# Designing a minibinder against an SPP1-family head-tail adaptor

A protein surface built from β-strands and loops poses an awkward chemical problem. Exposed backbone needs hydrogen-bond partners in the right register, while tyrosines and aliphatic side chains lie among charged groups that are costly to take out of water. A binder has to cover the nonpolar parts without stranding the polar ones.

Our target is a putative phage head-tail adaptor of the SPP1 family from Eubacteriales, possibly just one domain of the protein.

Target sequence: MFYNKKIYLLEEVPGYVDDYGIYHEAGEEIKKSIKCDVQPYSTERLYRDYGFNDKVTKRVFCDKDDDIKTGVKCLYQGEKYVITRVIEWDDYMEVMLYAE

The starting binder has 88 residues: NDDDAKVIIFRYDFPLGGKQITLLIVRENGKFTVTLTNIDSPEFRELVKAFEKEFSKLKDFDDIVDFALKLGPEFKRKAREILEREAQ

Predicted structure:
Amino acid sequence: MFYNKKIYLLEEVPGYVDDYGIYHEAGEEIKKSIKCDVQPYSTERLYRDYGFNDKVTKRVFCDKDDDIKTGVKCLYQGEKYVITRVIEWDDYMEVMLYAE
Amino acid sequence: NDDDAKVIIFRYDFPLGGKQITLLIVRENGKFTVTLTNIDSPEFRELVKAFEKEFSKLKDFDDIVDFALKLGPEFKRKAREILEREAQ
């Protein structure tokens, strides 16, 4: 598999008050990049191919990574997605992404 | 709307001149800004503006992230030069 694309896993950063007493809102920060291949995909194709009912707009192929889990948010080409399904194979992961 | 939420693309924290300086590169409302905490001067404001101008030239998100990763060390080097001149 030729991995020439990237997704960026996000983690939530809680709101905090800094040393000057200024409140900073909760947000999200890039945790790591994942080299991958990204393909268009659909909820209908996921059901046809695997029988799963999850919502999907993109499919990702990548090496296994412990931070790739359902519910994790990520950026692909600057747009936000949520991981809705992870299928773990012997040597790689197939990851379903949904953009609302 | 989560699209309006602040996303920290890159954070670089370092000590300089007895202060803890944080350089943040943030995407908010489709725009990239460079934020500098715990230090503020005309020279530092000009430096921040120059970095923001460079970000505005980039279209590819992967290139923006790559530029951000290189920016921390470059900012630290330039910031040290500014403080050394001011101490003369």
């Amino acid at each position: 598999m030729f991995y020439n694309k990237k997704i960026y896993l996000l983690e939530e950063v809680p709101g905090y008050v800094d040393d000057y007493g200024i409140y900073h809102e909760a947000g999200e920060e890039i945790k790591k990049s994942i080299k991958c291949d990204v393909q268009p995909y659909s909820t209908e194709r996921l059901y046809r191919d695997y029988g799963f009912n999850d919502k999907v707009t993109k499919r990702v192929f990548c090496d296994k990574d412990d931070d790739i889990k359902t519910g994790v948010k990520c950026l692909y080409q600057g747009e936000k997605y949520v991981i809705t399904r992870v299928i773990e194979w012997d040597d790689y992961m197939e990851v379903m992404l949904y953009a609302e | 709307n989560d699209d309006d939420a602040k996303v920290i693309i890159f954070r670089y924290d370092f000590p300089l001149g007895g202060k803890q300086i944080t350089l943040l590169i943030v995407r908010e409302n489709g725009k990239f800004t460079v934020t500098l905490t715990n230090i503020d001067s005309p020279e530092f404001r000009e430096l921040v503006k120059a970095f923001e101008k460079e970000f505005s030239k980039l279209k590819d998100f992967d290139d923006i992230v790559d530029f951000a990763l290189k920016l921390g060390p470059e900012f630290k080097r330039k910031a040290r030069e500014i403080l050394e001149r001011e101490a003369q």

Nothing here was measured; both the structures and the outcomes are computed predictions.

In the starting model, the binder's first strand pairs with the target backbone at Glu28 and Ile30. The binder's second helix lies against target Tyr8, Leu75, Gln77 and Gly78, with a salt bridge from binder Asp66 to target Lys6. All mutations are in the binder, and each variant is compared with its parent, the best design up to that point.

## The paired strand and its neighbours

We begin with p.Ile8Met+p.Val65Ile, for which the predicted consequence is a large loss in complex formation. In the parent, binder Ile8 makes the backbone hydrogen bonds to target Glu28 and Ile30 and rests against Glu29, while Val65, on the second helix, lies on target Tyr8. The variant cannot be placed reliably on the target.

Methionine gives up the β-branching that suits a strand, and isoleucine adds bulk to a helix contact. Either could be at fault, and the pair does not tell us which. We keep the starting design.

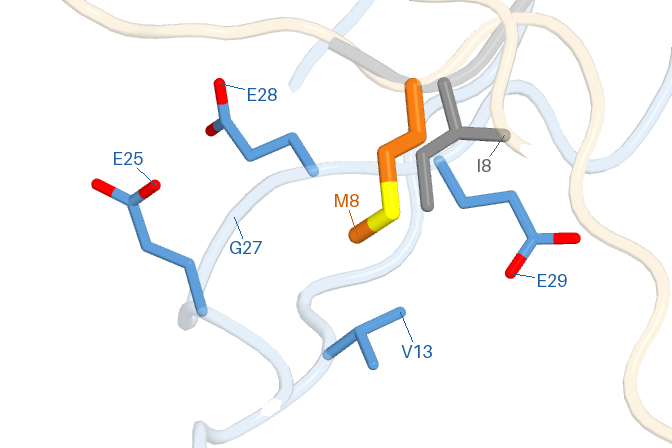
The p.Ile8Met site near target Glu25, Glu28 and Glu29, with the old side chain gray, the new one orange and target residues blue. Dashes in these pictures mark polar contacts in a single prediction; the text goes by what most predictions agree on, which may be fewer bonds.

As a result of p.Glu28Gln, predicted affinity rises. Binder Glu28, on the second strand, has no lasting contact with the target, whereas Gln28 hydrogen-bonds to target Glu25. Binder Lys6 also gains a hydrogen bond to the backbone of that same glutamate.

The likely explanation is that an amide can donate a hydrogen bond to a carboxylate, which another carboxylate would repel. This variant becomes the parent.

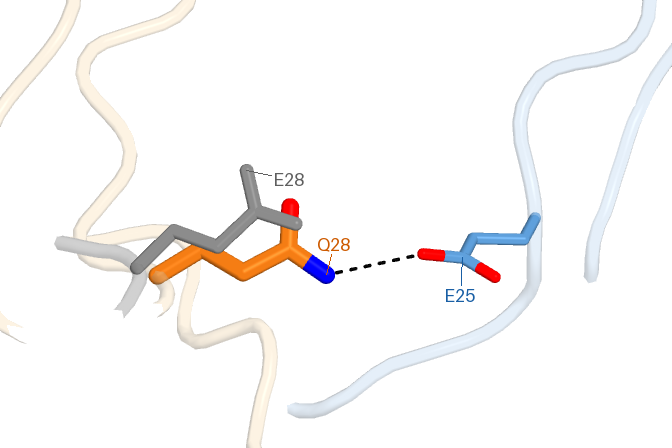
The p.Glu28Gln substitution beside target Glu25.

Next, p.Ala5Lys+p.Leu24Asp makes the binder stickier toward the target in the model. Binder Ala5, in the N-terminal loop, only grazes target Lys80, and Lys5 finds no regular partner. On the second strand, Asp24 brushes target Tyr16 just as Leu24 does in the parent. Elsewhere, binder Thr37 settles against Tyr16, and binder Arg11 loses its salt bridge to target Glu29.

Neither new side chain makes a contact that explains the gain, so I credit neither individually. Both mutations are carried forward.

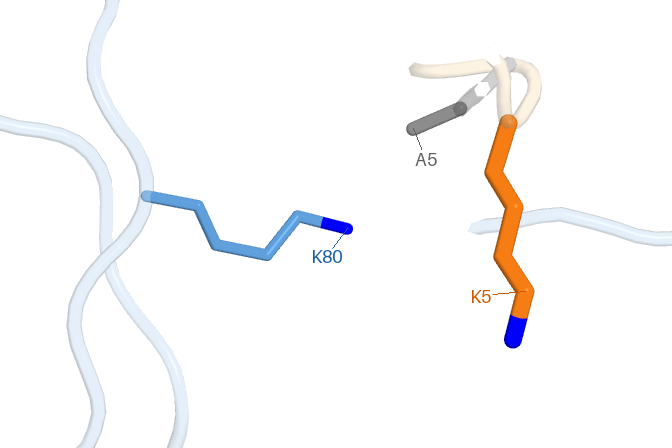
The p.Ala5Lys substitution, shown with target Lys80.

With p.Ile9Tyr+p.Arg11Tyr we likely have a far poorer binder than the parent. Both positions are on the first strand, where Ile9 packs against target Ile30 and Arg11 now only skims target Tyr16 and Glu29. With the tyrosines present, no trustworthy complex emerges.

A broad ring may not fit where the isoleucines meet, and the binder also loses a positive charge near an acidic stretch of the target. The two effects cannot be separated, and the parent stays.

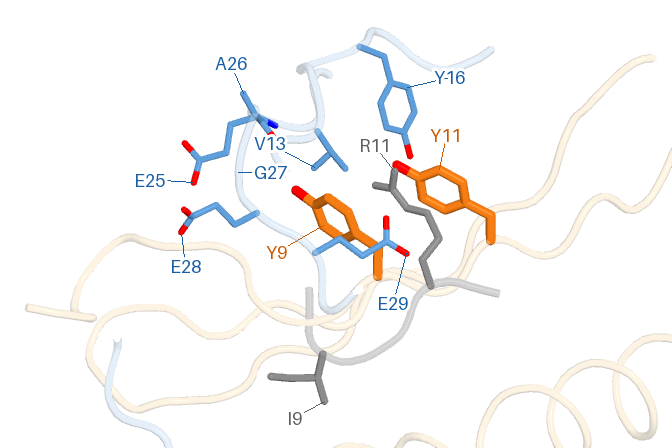
The p.Ile9Tyr+p.Arg11Tyr variant laid onto the parent's pose, near target Val13, Tyr16 and Glu29.

## The second helix and a flanking loop

Taken alone, p.Phe61Leu is predicted to bind much less tightly than the parent. Binder Phe61 projects from the second helix into a patch formed by target Tyr8, Ile30, Leu75, Gln77 and Gly78. Leu61 still reaches Tyr8, Leu75 and Gly78, but no longer Ile30 or Gln77.

Leucine is thoroughly hydrophobic, so I infer that the patch needs the reach and flat face of the phenyl ring as well as its nonpolar character. Phe61 is retained.

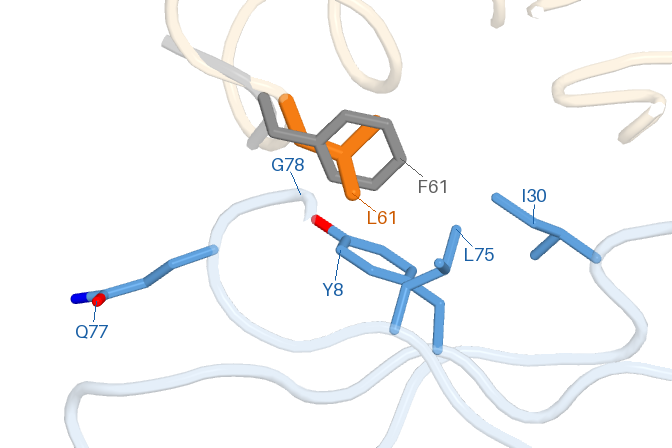
The p.Phe61Leu substitution among target Tyr8, Ile30, Leu75, Gln77 and Gly78.

With p.Ile39Glu in place, modelled binding is far weaker. Binder Ile39 sits in a loop and makes only glancing contact with target Tyr20; Glu39 holds no contact, and the whole binder shifts. Binder Lys6 trades its packing and backbone contact with target Glu25 for a salt bridge to it. Binder Asp2 picks up a backbone-mediated hydrogen bond to target Lys80, and binder Val7 meets target Leu10, but binder Ile8 loses its backbone bond to target Ile30.

The new contacts apparently do not make up for the frayed strand pairing. An added acid may be unwelcome near target Asp18 and Asp19, or the isoleucine may support its own loop. We keep Ile39.

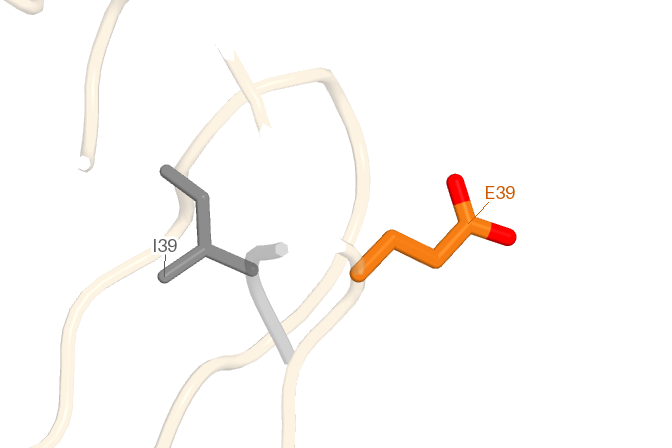
The p.Ile39Glu site with the old binder laid onto the new pose, and no target residue near enough to draw.

## The first and second strands

For p.Ile9Asp, the computed effect on complex formation is a severe loss. The parent's Ile9 lies against target Ile30, and the aspartate variant has no dependable docking position.

Aspartate is a poor strand former, and here it would put a charge against a hydrocarbon side chain. Together with the tyrosine variant, this suggests that the position suits a compact aliphatic residue, though only this result isolates it. The parent is unchanged.

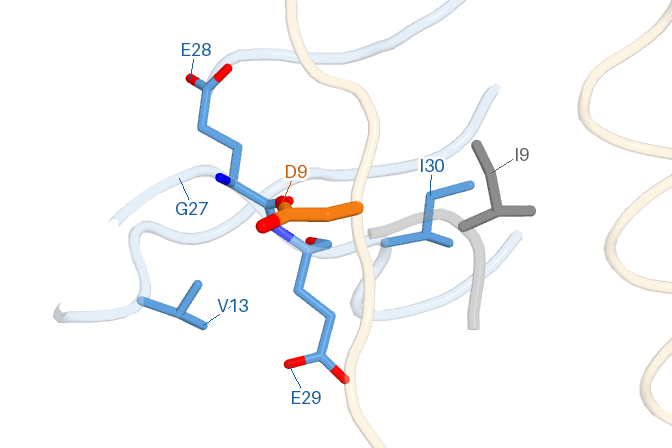
The p.Ile9Asp variant laid onto the parent's pose, alongside target Val13, Glu29 and Ile30.

Through p.Arg27Asp, some predicted affinity is lost. Binder Arg27 reaches from the second strand to hydrogen-bond with the backbone of target Gly78, which Asp27 hardly reaches. Hydrogen bonds involving backbone appear between binder Asp2 and target Lys80 and between binder Asn38 and target Tyr20, but binder Phe61 loses its contact with target Ile30.

A short carboxylate cannot replace a long hydrogen-bond donor, and the arginine may also help keep Phe61 seated. Arg27 stays.

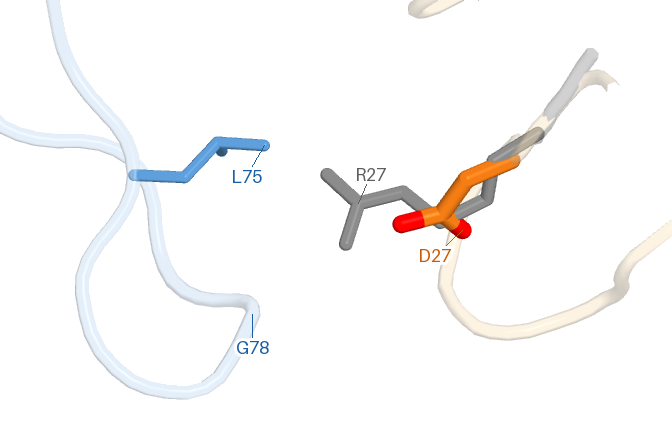
The p.Arg27Asp substitution next to target Leu75 and Gly78.

## The patch around target Tyr8 and Leu75

The combination p.Ile8Met+p.Phe61His renders the binder much less sticky in the prediction. It alters both the strand-pairing residue and the ring that spans target Tyr8, Ile30, Leu75, Gln77 and Gly78, and the model finds no convincing arrangement for the complex.

Histidine is aromatic, but smaller and much more polar than phenylalanine. It may suit the patch badly, although Met8 has now appeared in two unsuccessful pairs and could equally be responsible. Neither mutation is kept.

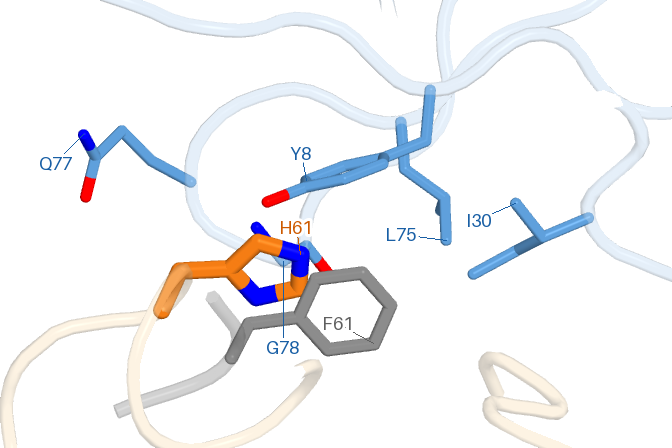
The p.Phe61His substitution, with target Tyr8, Ile30, Leu75, Gln77 and Gly78.

The pair p.Arg11Gln+p.Phe61Ile likely gives a much poorer binder than the parent. Binder Arg11 has only marginal contacts with target Tyr16 and Glu29 to lose, whereas Phe61 covers the whole patch. The variant's position on the target is too uncertain to read contacts from.

Given the leucine result, I suspect isoleucine, which also lacks the ring and is less comfortable in a helix. A contribution from Gln11 cannot be excluded, and we keep the parent.

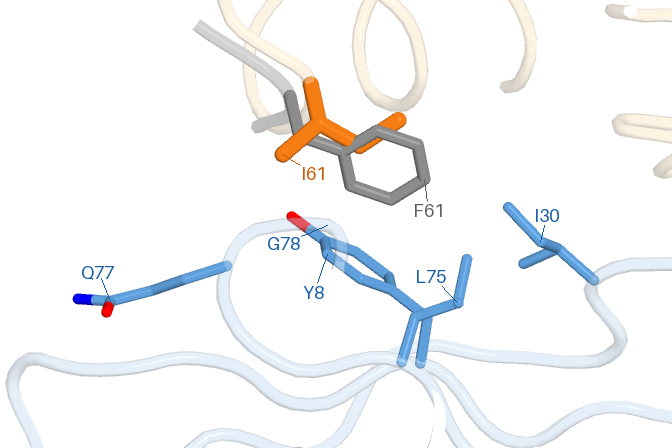
The p.Phe61Ile substitution facing target Tyr8, Ile30, Leu75, Gln77 and Gly78.

On its own, p.Phe61Asn is expected to bind far less tightly. The phenyl ring's packing across the target patch gives way to a complex with no well-defined geometry.

A small polar amide would leave target Ile30 and Leu75 poorly covered and would itself need hydrogen-bond partners. Every replacement so far is smaller than phenylalanine, consistent with a need to fill this space. Phe61 remains.

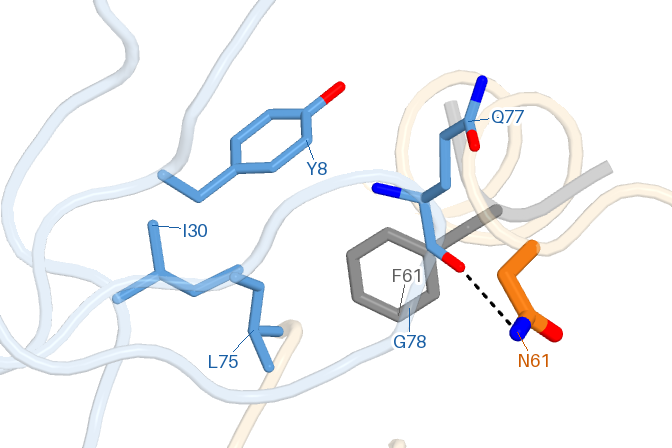
The p.Phe61Asn substitution, drawn with target Tyr8, Ile30, Leu75, Gln77 and Gly78.

## The third strand, the helix face and the N-terminus

With p.Phe32Ile, computed binding is stronger than for the parent. This position is on the binder's third strand, and neither residue has a persistent contact with the target.

The contacts therefore offer no explanation. A β-branched side chain might steady the binder's own sheet, but that is conjecture. Ile32 joins the parent.

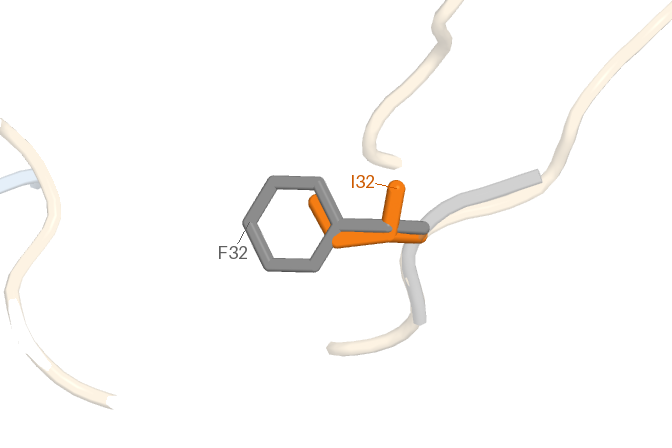
The p.Phe32Ile site, with no target residue close enough to be shown.

Trying p.Phe61Leu in this new background gives a large predicted loss in complex formation. As before, binder Leu61 keeps target Tyr8, Leu75 and Gly78 and gives up Ile30 and Gln77.

Seeing the same pattern in two parents strengthens the inference that leucine underfills the patch. We stay with phenylalanine.

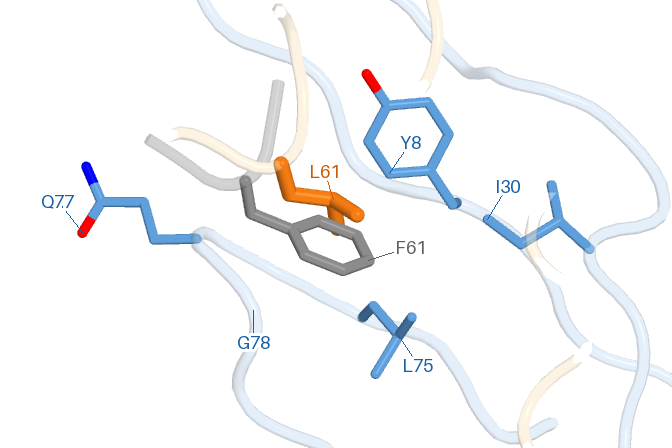
The p.Phe61Leu substitution in the Ile32 background, among target Tyr8, Ile30, Leu75, Gln77 and Gly78.

After p.Asp2Asn, predicted affinity is essentially unchanged. Binder Asp2, in the N-terminal loop, lies near the like charge of target Glu100, while neutral Asn2 rests against target Lys80.

Removing a repulsion looks attractive, but a chain end is probably mobile and solvated enough for it to matter little. The parent keeps Asp2.

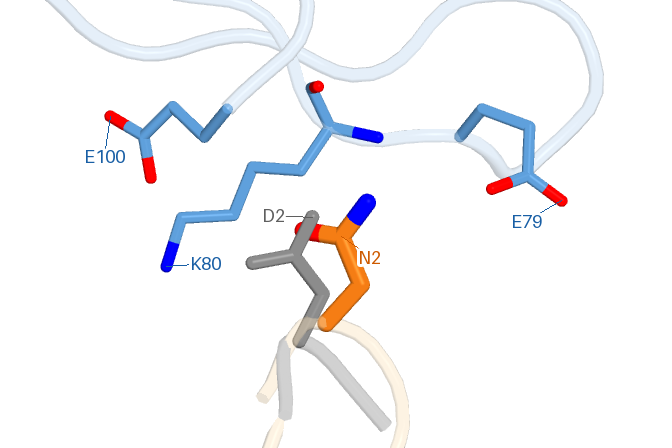
The p.Asp2Asn substitution near target Glu79, Lys80 and Glu100.

The mutation p.Asp62Ile leaves the modelled binder less sticky toward the target. Binder Asp62, next to Phe61 on the helix, hydrogen-bonds to target Tyr8, whereas Ile62 makes only slight contact with it. The salt bridge from binder Asp66 to target Lys6 also disappears.

Tyrosine offers both a ring and a hydroxyl. With Phe61 and Val65 already on the ring, position 62 seems better used for a polar partner, so Asp62 is retained.

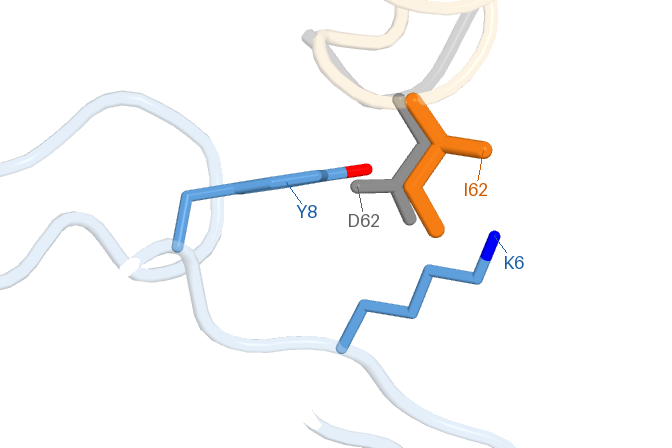
The p.Asp62Ile substitution beside target Lys6 and Tyr8.

With p.Thr37Ala we likely have a better binder than the parent. Binder Thr37, on the third strand, packs against target Tyr16, Asp18 and His24, and Ala37 keeps Asp18 and His24 but not Tyr16. Binder Lys5 also comes close to target Lys73, a like charge.

Neither change looks favorable, so the contacts do not account for the gain. Perhaps the smaller side chain lets the surfaces settle together more easily. The mutation is kept.

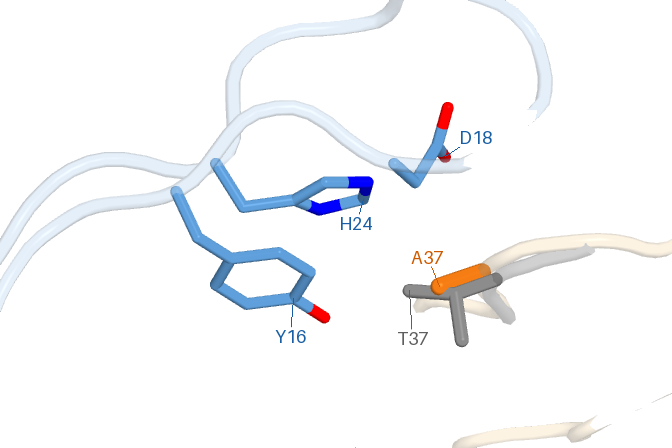
The p.Thr37Ala substitution, with target Tyr16, Asp18 and His24.

## The assembled interface

The best design overall carries p.Ala5Lys+p.Leu24Asp+p.Glu28Gln+p.Phe32Ile+p.Thr37Ala. It is predicted to bind far better than the starting design, and its interface is modelled with confidence.

Final sequence: NDDDKKVIIFRYDFPLGGKQITLDIVRQNGKITVTLANIDSPEFRELVKAFEKEFSKLKDFDDIVDFALKLGPEFKRKAREILEREAQ

The original strand pairing and helix contacts survive. In addition, binder Lys6 pairs backbone to backbone with target Glu28, binder Lys19 hydrogen-bonds to target Tyr20, and binder Asn38 bonds to the backbone of target Asp19.

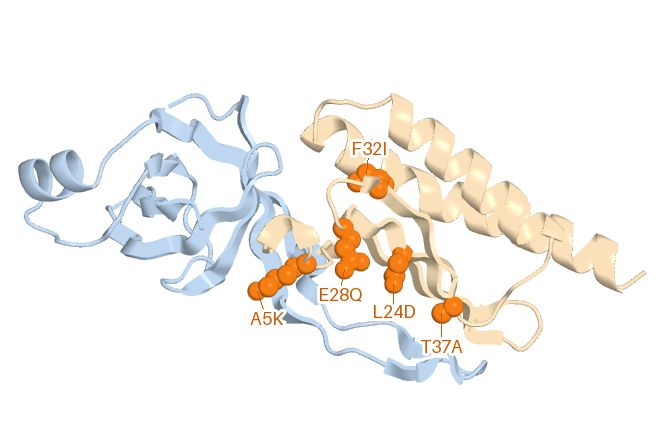
The final complex, with the target pale blue, the binder pale orange and side chains that differ from the start as orange spheres.

## What this target wants from a binder

The predictions favor a hydrophobic core with two parts. One is phenylalanine at binder position 61, spanning target Tyr8, Ile30, Leu75, Gln77 and Gly78. The other is a strand paired with target Glu28 and Ile30, with an aliphatic residue such as Ile9 against the latter. Binder Ile8 and Val65 are sensible to keep, although neither was changed alone.

Around that core, the models favor well-matched polar groups: a long donor at binder position 27 for the target Gly78 backbone, a neutral amide at 28 for target Glu25, and an acceptor at 62 for target Tyr8. They also prefer alanine at 37 and isoleucine at 32, for reasons the contacts leave open.

The changes they disfavor are smaller or polar replacements for binder Phe61, acids at 9, 27 or 39, and a hydrophobe in place of Asp62. New contacts at the rim appear to be a poor trade if they disturb the strand pairing or the seating of the phenyl ring.